The target is a class IV aminotransferase from Haemophilus, possibly a single domain of it.

Target sequence: MSQFPVFETIAILDGIPQNLAFHQARMDNAIEKLFKQTSVFNLAEIIQVPERYQNGLVRCRIDYNQQDYHIIFSVYQKREIKSYQAVYFDTLDYIFKYSNRENFDLIKIEKDEAIIIQNGKVTDCRVGNLLFLKNNIWYSPKDYLLKGTQLSYLLSQNKIKLVEIKIEDLHQYEKIMMINAMNPFDESRAISTQHITL

Starting nanobody, numbered sequentially along the chain: EVQLLESGGGLVQPGGSLRLSCAASGRTSGIYTMAWFRQAPGKERELVSEINPEGDTYYADSVKGRFTISRDNSKNTLYLQMNSLKPEDTAVYYCNALLLVTRRHVDYWGQGTLVTVSS

The two are predicted to dock like this:
């Protein structure tokens, strides 16, 4: 078992951590639920961005437990997603941001990213939450596996709605977009649902 | 404390090549990532390339395919092979070492070495 069973991935844009309050809330909840303790970490105090990373988009990964943490910074190169593939995986459990991602390694696809289906319902992709456009409204699956910080931000701004999305209803939606902390909502990244392979 | 010493800069014609070296000395055991930055006159310092202990690399778009970063851990030395040099590559090149000390990331910088690409 990892010394640090959970982690956060935080975007650093031009030296400034993004959505830090949402990351703090998720960390606090994970510590309370998994360790039965009140969180003692203040992300604003422990994230000290090195001089070398004061420009551009940088990934800040924090692996943690109830007492300790480990921070790694790296330059982030965005990958373009041009296609999705539905994958059925009813037993996948990822309700906290566990450092152990071995179950995601079992997902084998030929397309750029997976759409994980559980009990006939759309959940997440391997690396984040999913948004679907219908009638000029962005929706996200209420059956998500992990409530992402970008998802939480968008909900707090009333930019998206949570709904049940069944695999047979995917054709009702016009576009799909993956979101995570490093890839915030951006309509230019959305692609037609015609690029989903069922 | 870590000291970084760059060498290999100089004057070169467009299309030419140079190989930069950066020797690390002192308490080098904590070095996690090493990198080359450059700063042209009137511009901000920019990341050119970085390499982690596993050998994974990053290159700025402006140098991809022309520059190669490498690292010799036995000699605590970082290299930058610069091929097909252009006038736009003219800058002072800095070596940087990022150390992970307990819970802190600490940067060390070299003095820089000047590369001039001109006819």
């Amino acid at each position: 078992m990892s010394q640090f069973p959970v982690f956060e991935t935080i975007a650093i844009l031009d030296g400034i951590p993004q959505n830090l309050a949402f990351h703090q809330a998720r960390m606090d909840n994970a510590i309370e639920k998994l360790f039965k303790q009140t969180s003692v970490f203040n992300l604003a105090e422990i994230i000290q961005v090195p001089e070398r990373y004061q420009n551009g988009l940088v990934r800040c990964r924090i692996d943690y437990n109830q007492q300790d943490y480990h921070i790694i910074f790296s330059v982030y190169q965005k990958r373009e997603i041009k296609s999705y593939q539905a994958v059925y995986f009813d037993t996948l459990d990822y309700i906290f941001k566990y450092s152990n991602r071995e179950n995601f390694d079992l997902i084998k696809i030929e397309k750029d990213e997976a759409i994980i289906i559980q009990n006939g319902k759309v959940t997440d992709c391997r690396v984040g939450n999913l948004l679907f456009l219908k009638n000029n409204i962005w929706y996200s699956p209420k059956d998500y596996l992990l409530k992402g910080t970008q998802l939480s931000y968008l909900l707090s701004q009333n930019k998206i709605k949570l709904v049940e999305i069944k695999i047979e209803d995917l054709h009702q939606y016009e576009k799909i977009m993956m979101i995570n902390a490093m890839n915030p909502f951006d309509e230019s990244r959305a692609i037609s649902t015609q690029h989903i392979t069922l | 404390e870590v000291q970084l010493l760059e060498s290999g800069g100089g004057l070169v014609q467009p299309g030419g090549s140079l190989r930069l070296s950066c020797a690390a000395s002192g308490r080098t055991s904590g070095i996690y990532t090493m990198a080359w930055f450059r700063q042209a006159p009137g511009k901000e310092r920019e990341l050119v390339s970085e390499i982690n202990p596993e050998g994974d690399t990053y290159y700025a778009d402006s140098v991809k395919g022309r520059f190669t970063i490498s690292r010799d851990n036995s000699k605590n030395t970082l290299y930058l092979q610069m091929n097909s040099l252009k006038p736009e590559d003219t800058a002072v090149y800095y070596c940087n070492a990022l150390l992970l000390v307990t819970r802190r990331h600490v940067d060390y910088w070299g003095q820089g070495t000047l590369v001039t690409v001109s006819s």

All structures and binding outcomes here are computed predictions, not measurements.

Trial 1 evaluates Thr33Val. This binder is predicted to bind about as strongly as the starting design. In CDR1, Thr33 makes a backbone hydrogen bond with target Arg52, whereas valine only grazes target Arg52, Tyr53 and Phe73. That bond appears dispensable. The starting design remains the best design so far.

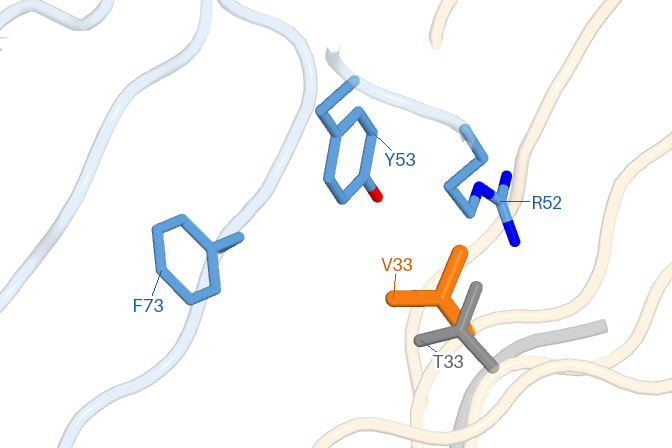
Thr33Val beside target Arg52, Tyr53 and Phe73, with the old side chain gray, the new one orange and the target blue. Each close-up shows one of several predicted models, with close polar atoms joined by dashes; the discussion ignores those that don't recur across predictions.

Trial 2: under His105Asn, predicted affinity moves upward. In CDR3, histidine lies against target Pro50, Ile71 and Phe73 and hydrogen-bonds to the Ile71 backbone. Asparagine keeps that bond and the Phe73 contact but gives up the rest. A compact amide may fit this target strand better than a ring. The mutation is carried forward.

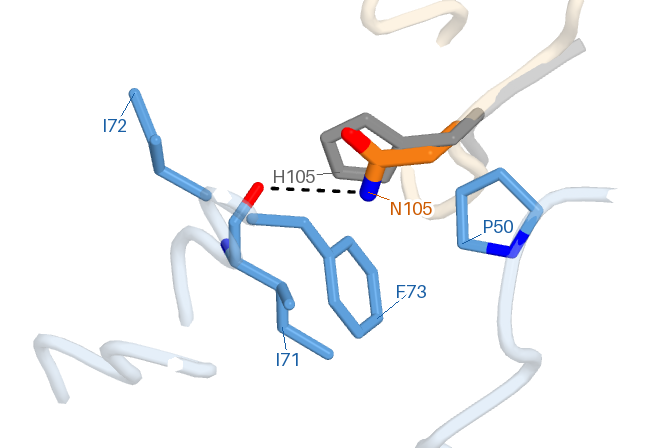
His105Asn with target Pro50, Ile71, Ile72 and Phe73.

Trial 3 logs Ala35Trp + Asn96Glu as equivalent to the best design so far in predicted binding. Trp35 (CDR1) presses on target Arg52, which alanine only brushes, and Glu96 (CDR3) turns a hydrogen bond to that arginine into a salt bridge. However, the pose shifts and binder Glu50 loses its own Arg52 bridge, so gains and losses may cancel. Neither mutation is kept.

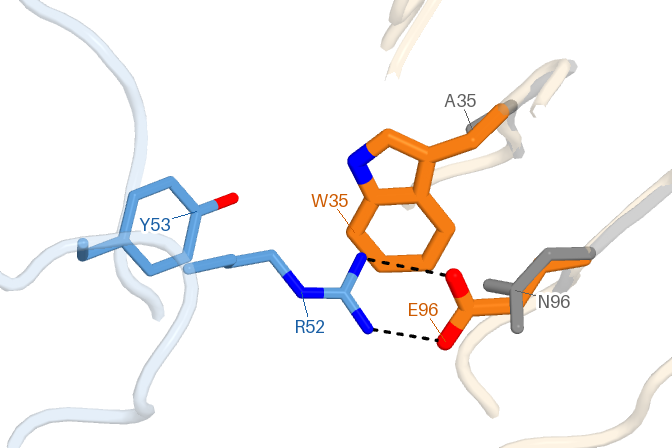
Ala35Trp + Asn96Glu near target Arg52 and Tyr53, with the old binder overlaid on the new pose.

Trial 4: Pro53Trp + Leu98Ile + Thr102Gly is predicted to be favorable for binding. In CDR2, Pro53 has no lasting contact, while tryptophan spreads across target Arg61, Ile72, Phe73 and Ser74. Neighboring binder Asn52 gains a hydrogen bond to Ser74. In CDR3, Ile98 keeps target Arg52 and Tyr53 but releases Pro50, and Gly102 skims target His70. The broad indole is a plausible contributor, though no mutation is isolated. All three are carried forward.

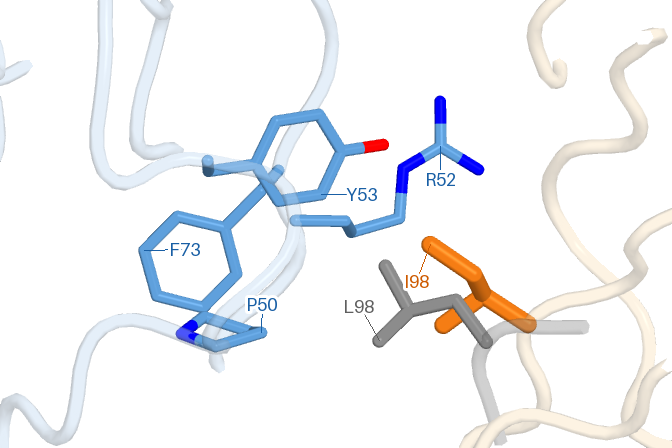
Leu98Ile with target Pro50, Arg52, Tyr53 and Phe73.

Trial 5 evaluates Leu100Val + Arg103Val. This binder is predicted to bind far more weakly than the best design so far. Before mutation, CDR3 rests Leu100 on target His70, while Arg103 pairs with target Asp68 and lies along Tyr69. Afterward, no reliable complex emerges. Lost reach, lost charge or both could be responsible, and the pair is dropped.

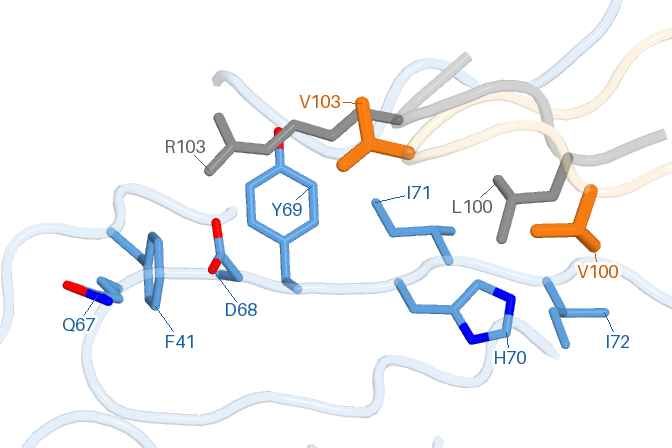
Leu100Val + Arg103Val with target Asp68, Tyr69 and His70.

Trial 6: under Tyr58Ala, predicted affinity falls sharply. Alanine still touches target Val75 and Gln77, as the CDR2 tyrosine does, but binder Trp53 loses target Arg61 and Phe73. The larger ring may help seat the whole loop. Tyr58 stays.

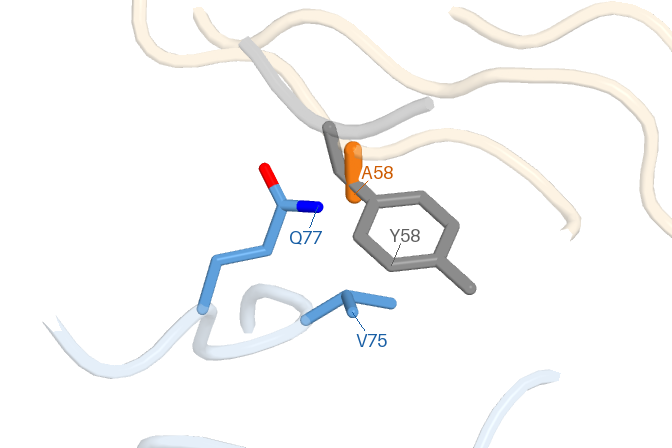
Tyr58Ala with target Val75 and Gln77.

Trial 7 logs Thr33Val + Asp107Val as better than the best design so far in predicted binding. Val33 lightly touches target Arg52 and Ser74 in addition to threonine's faint contacts with Tyr53 and Phe73. CDR3 position 107, whose hydrogen bond to the target disappeared in trial 4, has no stable contact as either residue. The contacts do not explain the gain, and Thr33Val alone was neutral in an earlier background. Both are carried forward.

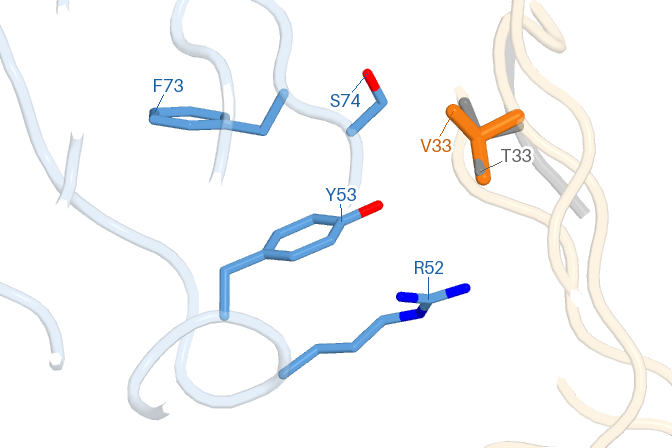
Thr33Val with target Arg52, Tyr53, Phe73 and Ser74.

Trial 8: Glu54Asn + Ile98Trp + Gly102Arg is predicted to be strongly unfavorable for binding. The model cannot place this binder with confidence. The mutations remove the CDR2 acid that pairs with target Arg59, add bulk where Ile98 meets target Arg52 and Tyr53, and put a long, charged side chain near target His70. Their effects cannot be separated, and none is kept.

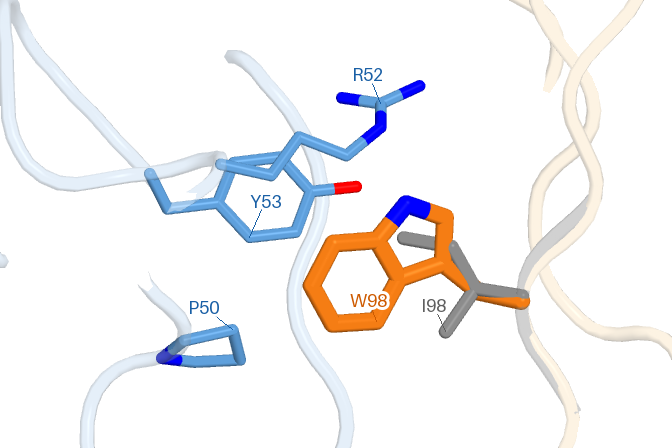
Ile98Trp overlaid on the earlier pose, with target Pro50, Arg52 and Tyr53.

Trial 9 evaluates Glu50Leu. This binder is predicted to bind much more weakly than the best design so far. In CDR2, Glu50 forms a salt bridge with target Arg52, hydrogen-bonds to target Tyr53 and the Val75 backbone, and rests against Val75. Leucine can make none of those polar bonds, which probably explains why no dependable pose is found. Glu50 stays.

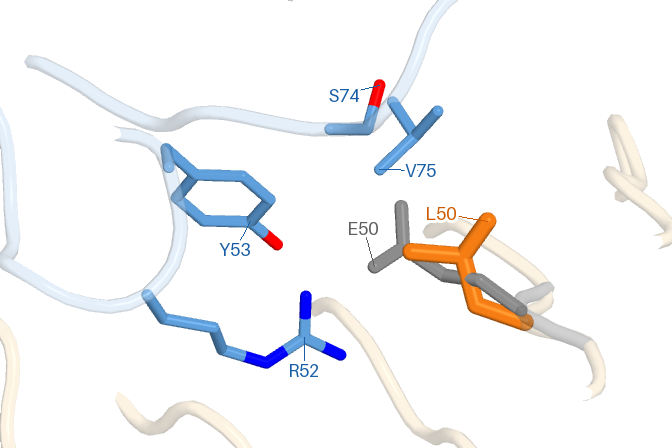
Glu50Leu overlaid on the earlier pose, with target Arg52, Tyr53, Ser74 and Val75.

Trial 10: under Gly30Ser + Trp53Ser + Ile98Leu, predicted affinity moves downward. CDR1 position 30 makes no lasting contact either way, and Leu98 regains target Pro50. Ser53 gives up all of tryptophan's packing, while binder Asn52 loses target Ser74 and binder Glu54 loses target Arg59. This points toward the missing indole, without isolating it. The set is dropped.

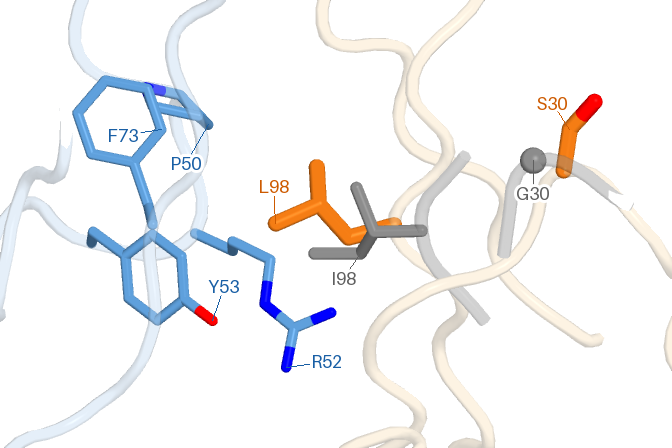
Gly30Ser + Ile98Leu with target Pro50, Arg52, Tyr53 and Phe73.

Trial 11 logs Tyr58Trp as level with the best design so far in predicted binding. Tryptophan covers target Val75 and Gln77 just as tyrosine does, and binder framework residue Leu47 picks up Val75. Taken with the alanine result, this suggests that a large ring matters but either will serve. Tyr58 is retained.

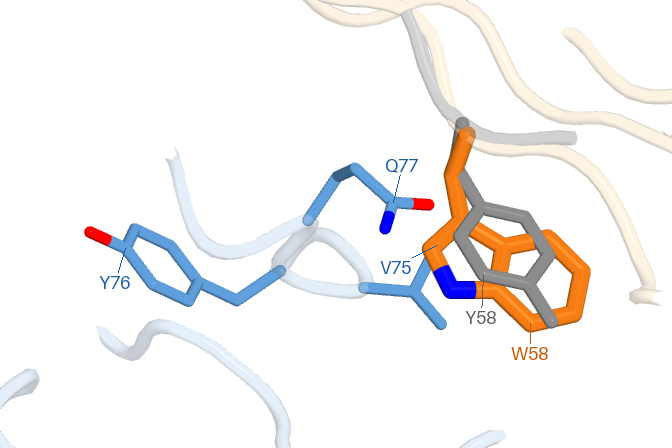
Tyr58Trp with target Val75, Tyr76 and Gln77.

Trial 12: Tyr59Ser is predicted to be neutral for binding. This CDR2 position loses its backbone hydrogen bond with target Gln77, while binder Trp53 gains contact with target Arg59. The bond seems either minor or compensated. The mutation is not kept.

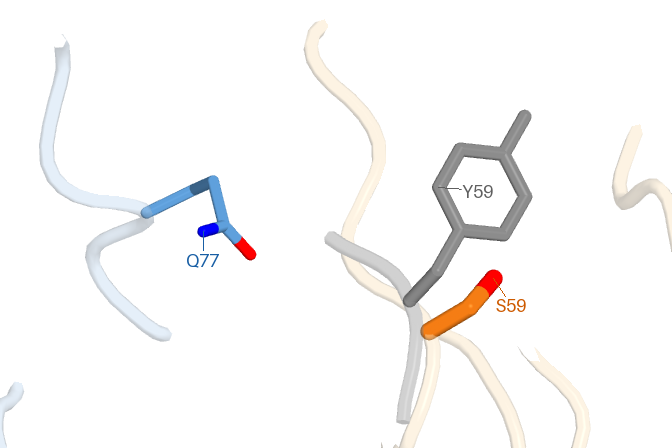
Tyr59Ser with target Gln77.

Trial 13 evaluates Glu50Val. This binder is predicted to bind far more weakly than the best design so far. Glutamate's bonds to target Arg52, Tyr53 and Val75 vanish, and the nanobody adopts a different pose, with Val50 against target Leu106. As with leucine, a nonpolar side chain seems unable to hold this site. Glu50 stays.

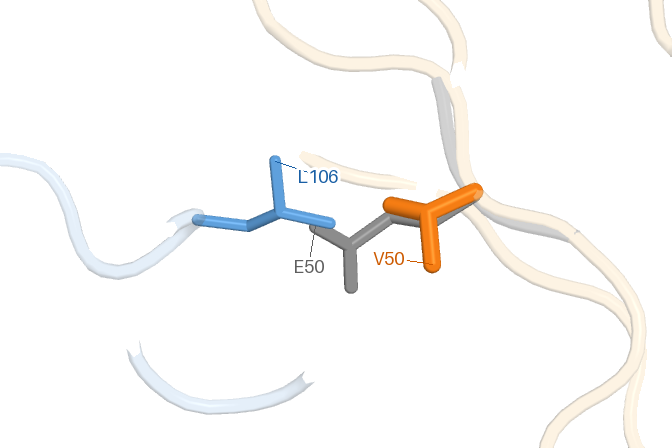
Glu50Val with target Leu106, the old binder overlaid on the new pose.

Trial 14: under Val33Ser + Glu50Leu + Gly102Asn, predicted affinity drops steeply. No credible pose remains. Val33 and Gly102 had only glancing contacts, but Glu50Leu again removes the salt bridge to target Arg52. That mutation alone produced a similar loss, so little can be learned about the other two. All are discarded.

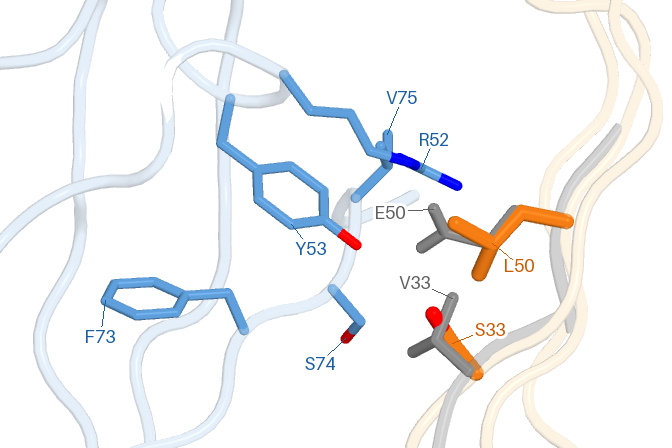
Val33Ser + Glu50Leu overlaid on the earlier pose, with target Arg52, Tyr53, Phe73, Ser74 and Val75.

Trial 15 logs Tyr32Ser + Asn52Asp as comparable to the best design so far in predicted binding. In CDR1, Ser32 keeps target Ile72 but loses tyrosine's packing and backbone bond with Phe73. Binder Asp52 preserves asparagine's hold on target Ser74 and gains a salt bridge to target Arg59, while binder Glu54 loses its own. The arginine appears simply to change partners. Neither mutation is kept.

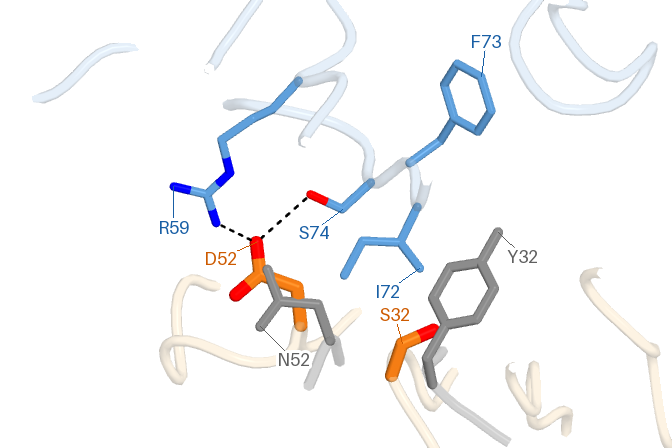
Tyr32Ser + Asn52Asp with target Arg59, Ile72, Phe73 and Ser74.

Trial 16: Ala35Pro + Asn96Arg is predicted to be highly unfavorable for binding. The model settles on no convincing complex. Ala35 had brushed target Arg52, and Asn96 had hydrogen-bonded to it. Arg96 could repel that arginine, and proline could distort the binder's backbone, but the two effects are not separated. Both are dropped.

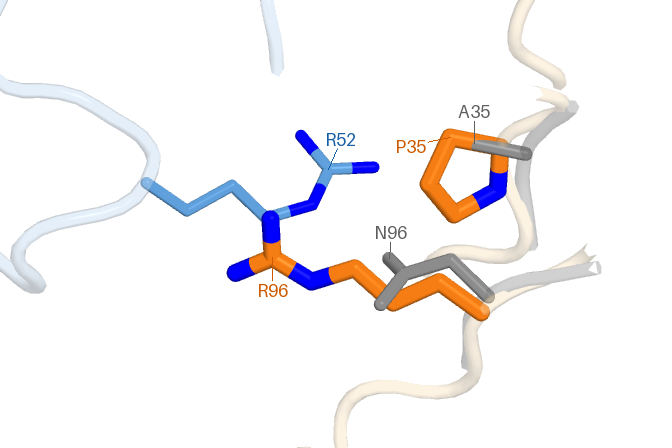
Ala35Pro + Asn96Arg overlaid on the earlier pose, with target Arg52.

Trial 17 evaluates Thr57Gln. This binder is predicted to bind about as strongly as the best design so far. Both side chains at this CDR2 position only graze target Gln77, so the extra length seems to offer little. Thr57 stays.

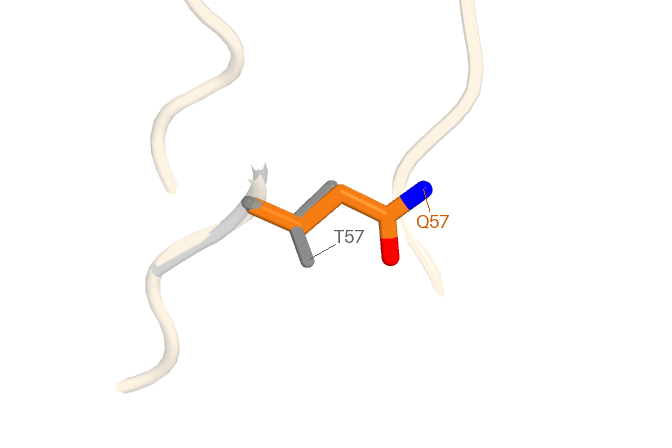
Thr57Gln, with no target residue near enough to draw.

The overall best is the trial 7 design, carrying Thr33Val + Pro53Trp + Leu98Ile + Thr102Gly + His105Asn + Asp107Val. It has a confidently modelled interface and is predicted to bind far better than the start.

Final sequence: EVQLLESGGGLVQPGGSLRLSCAASGRTSGIYVMAWFRQAPGKERELVSEINWEGDTYYADSVKGRFTISRDNSKNTLYLQMNSLKPEDTAVYYCNAILLVGRRNVVYWGQGTLVTVSS

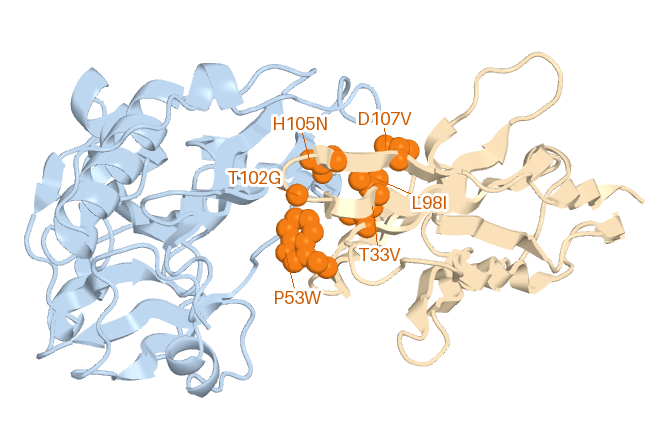
The final complex, with the target pale blue, the binder pale orange and side chains that differ from the start as orange spheres.

The predictions favor a binder that surrounds target Arg52 and covers the strand from target Tyr69 to Val75. The clearest requirement is binder Glu50, whose carboxylate links target Arg52, Tyr53 and Val75. Binder Phe37, Asn96 and Ile98 complete the arginine's surroundings.

Along the strand, the models favor a large aromatic at binder position 58, over target Val75, and a small amide at binder position 105, bonding to the target Ile71 backbone. With less certainty, because they changed only in combinations, they favor binder Trp53 across the strand, Leu100 on target His70 and Arg103 opposite target Asp68. Binder Glu54 and Asp56 supply acids for target Arg59.

The predictions argue against nonpolar replacements for binder Glu50 and against shrinking Tyr58 to alanine. More tentatively, they disfavor shrinking Trp53, shortening Leu100 and Arg103 together, or placing extra bulk at binder position 98 or positive charge at 96, beside target Arg52.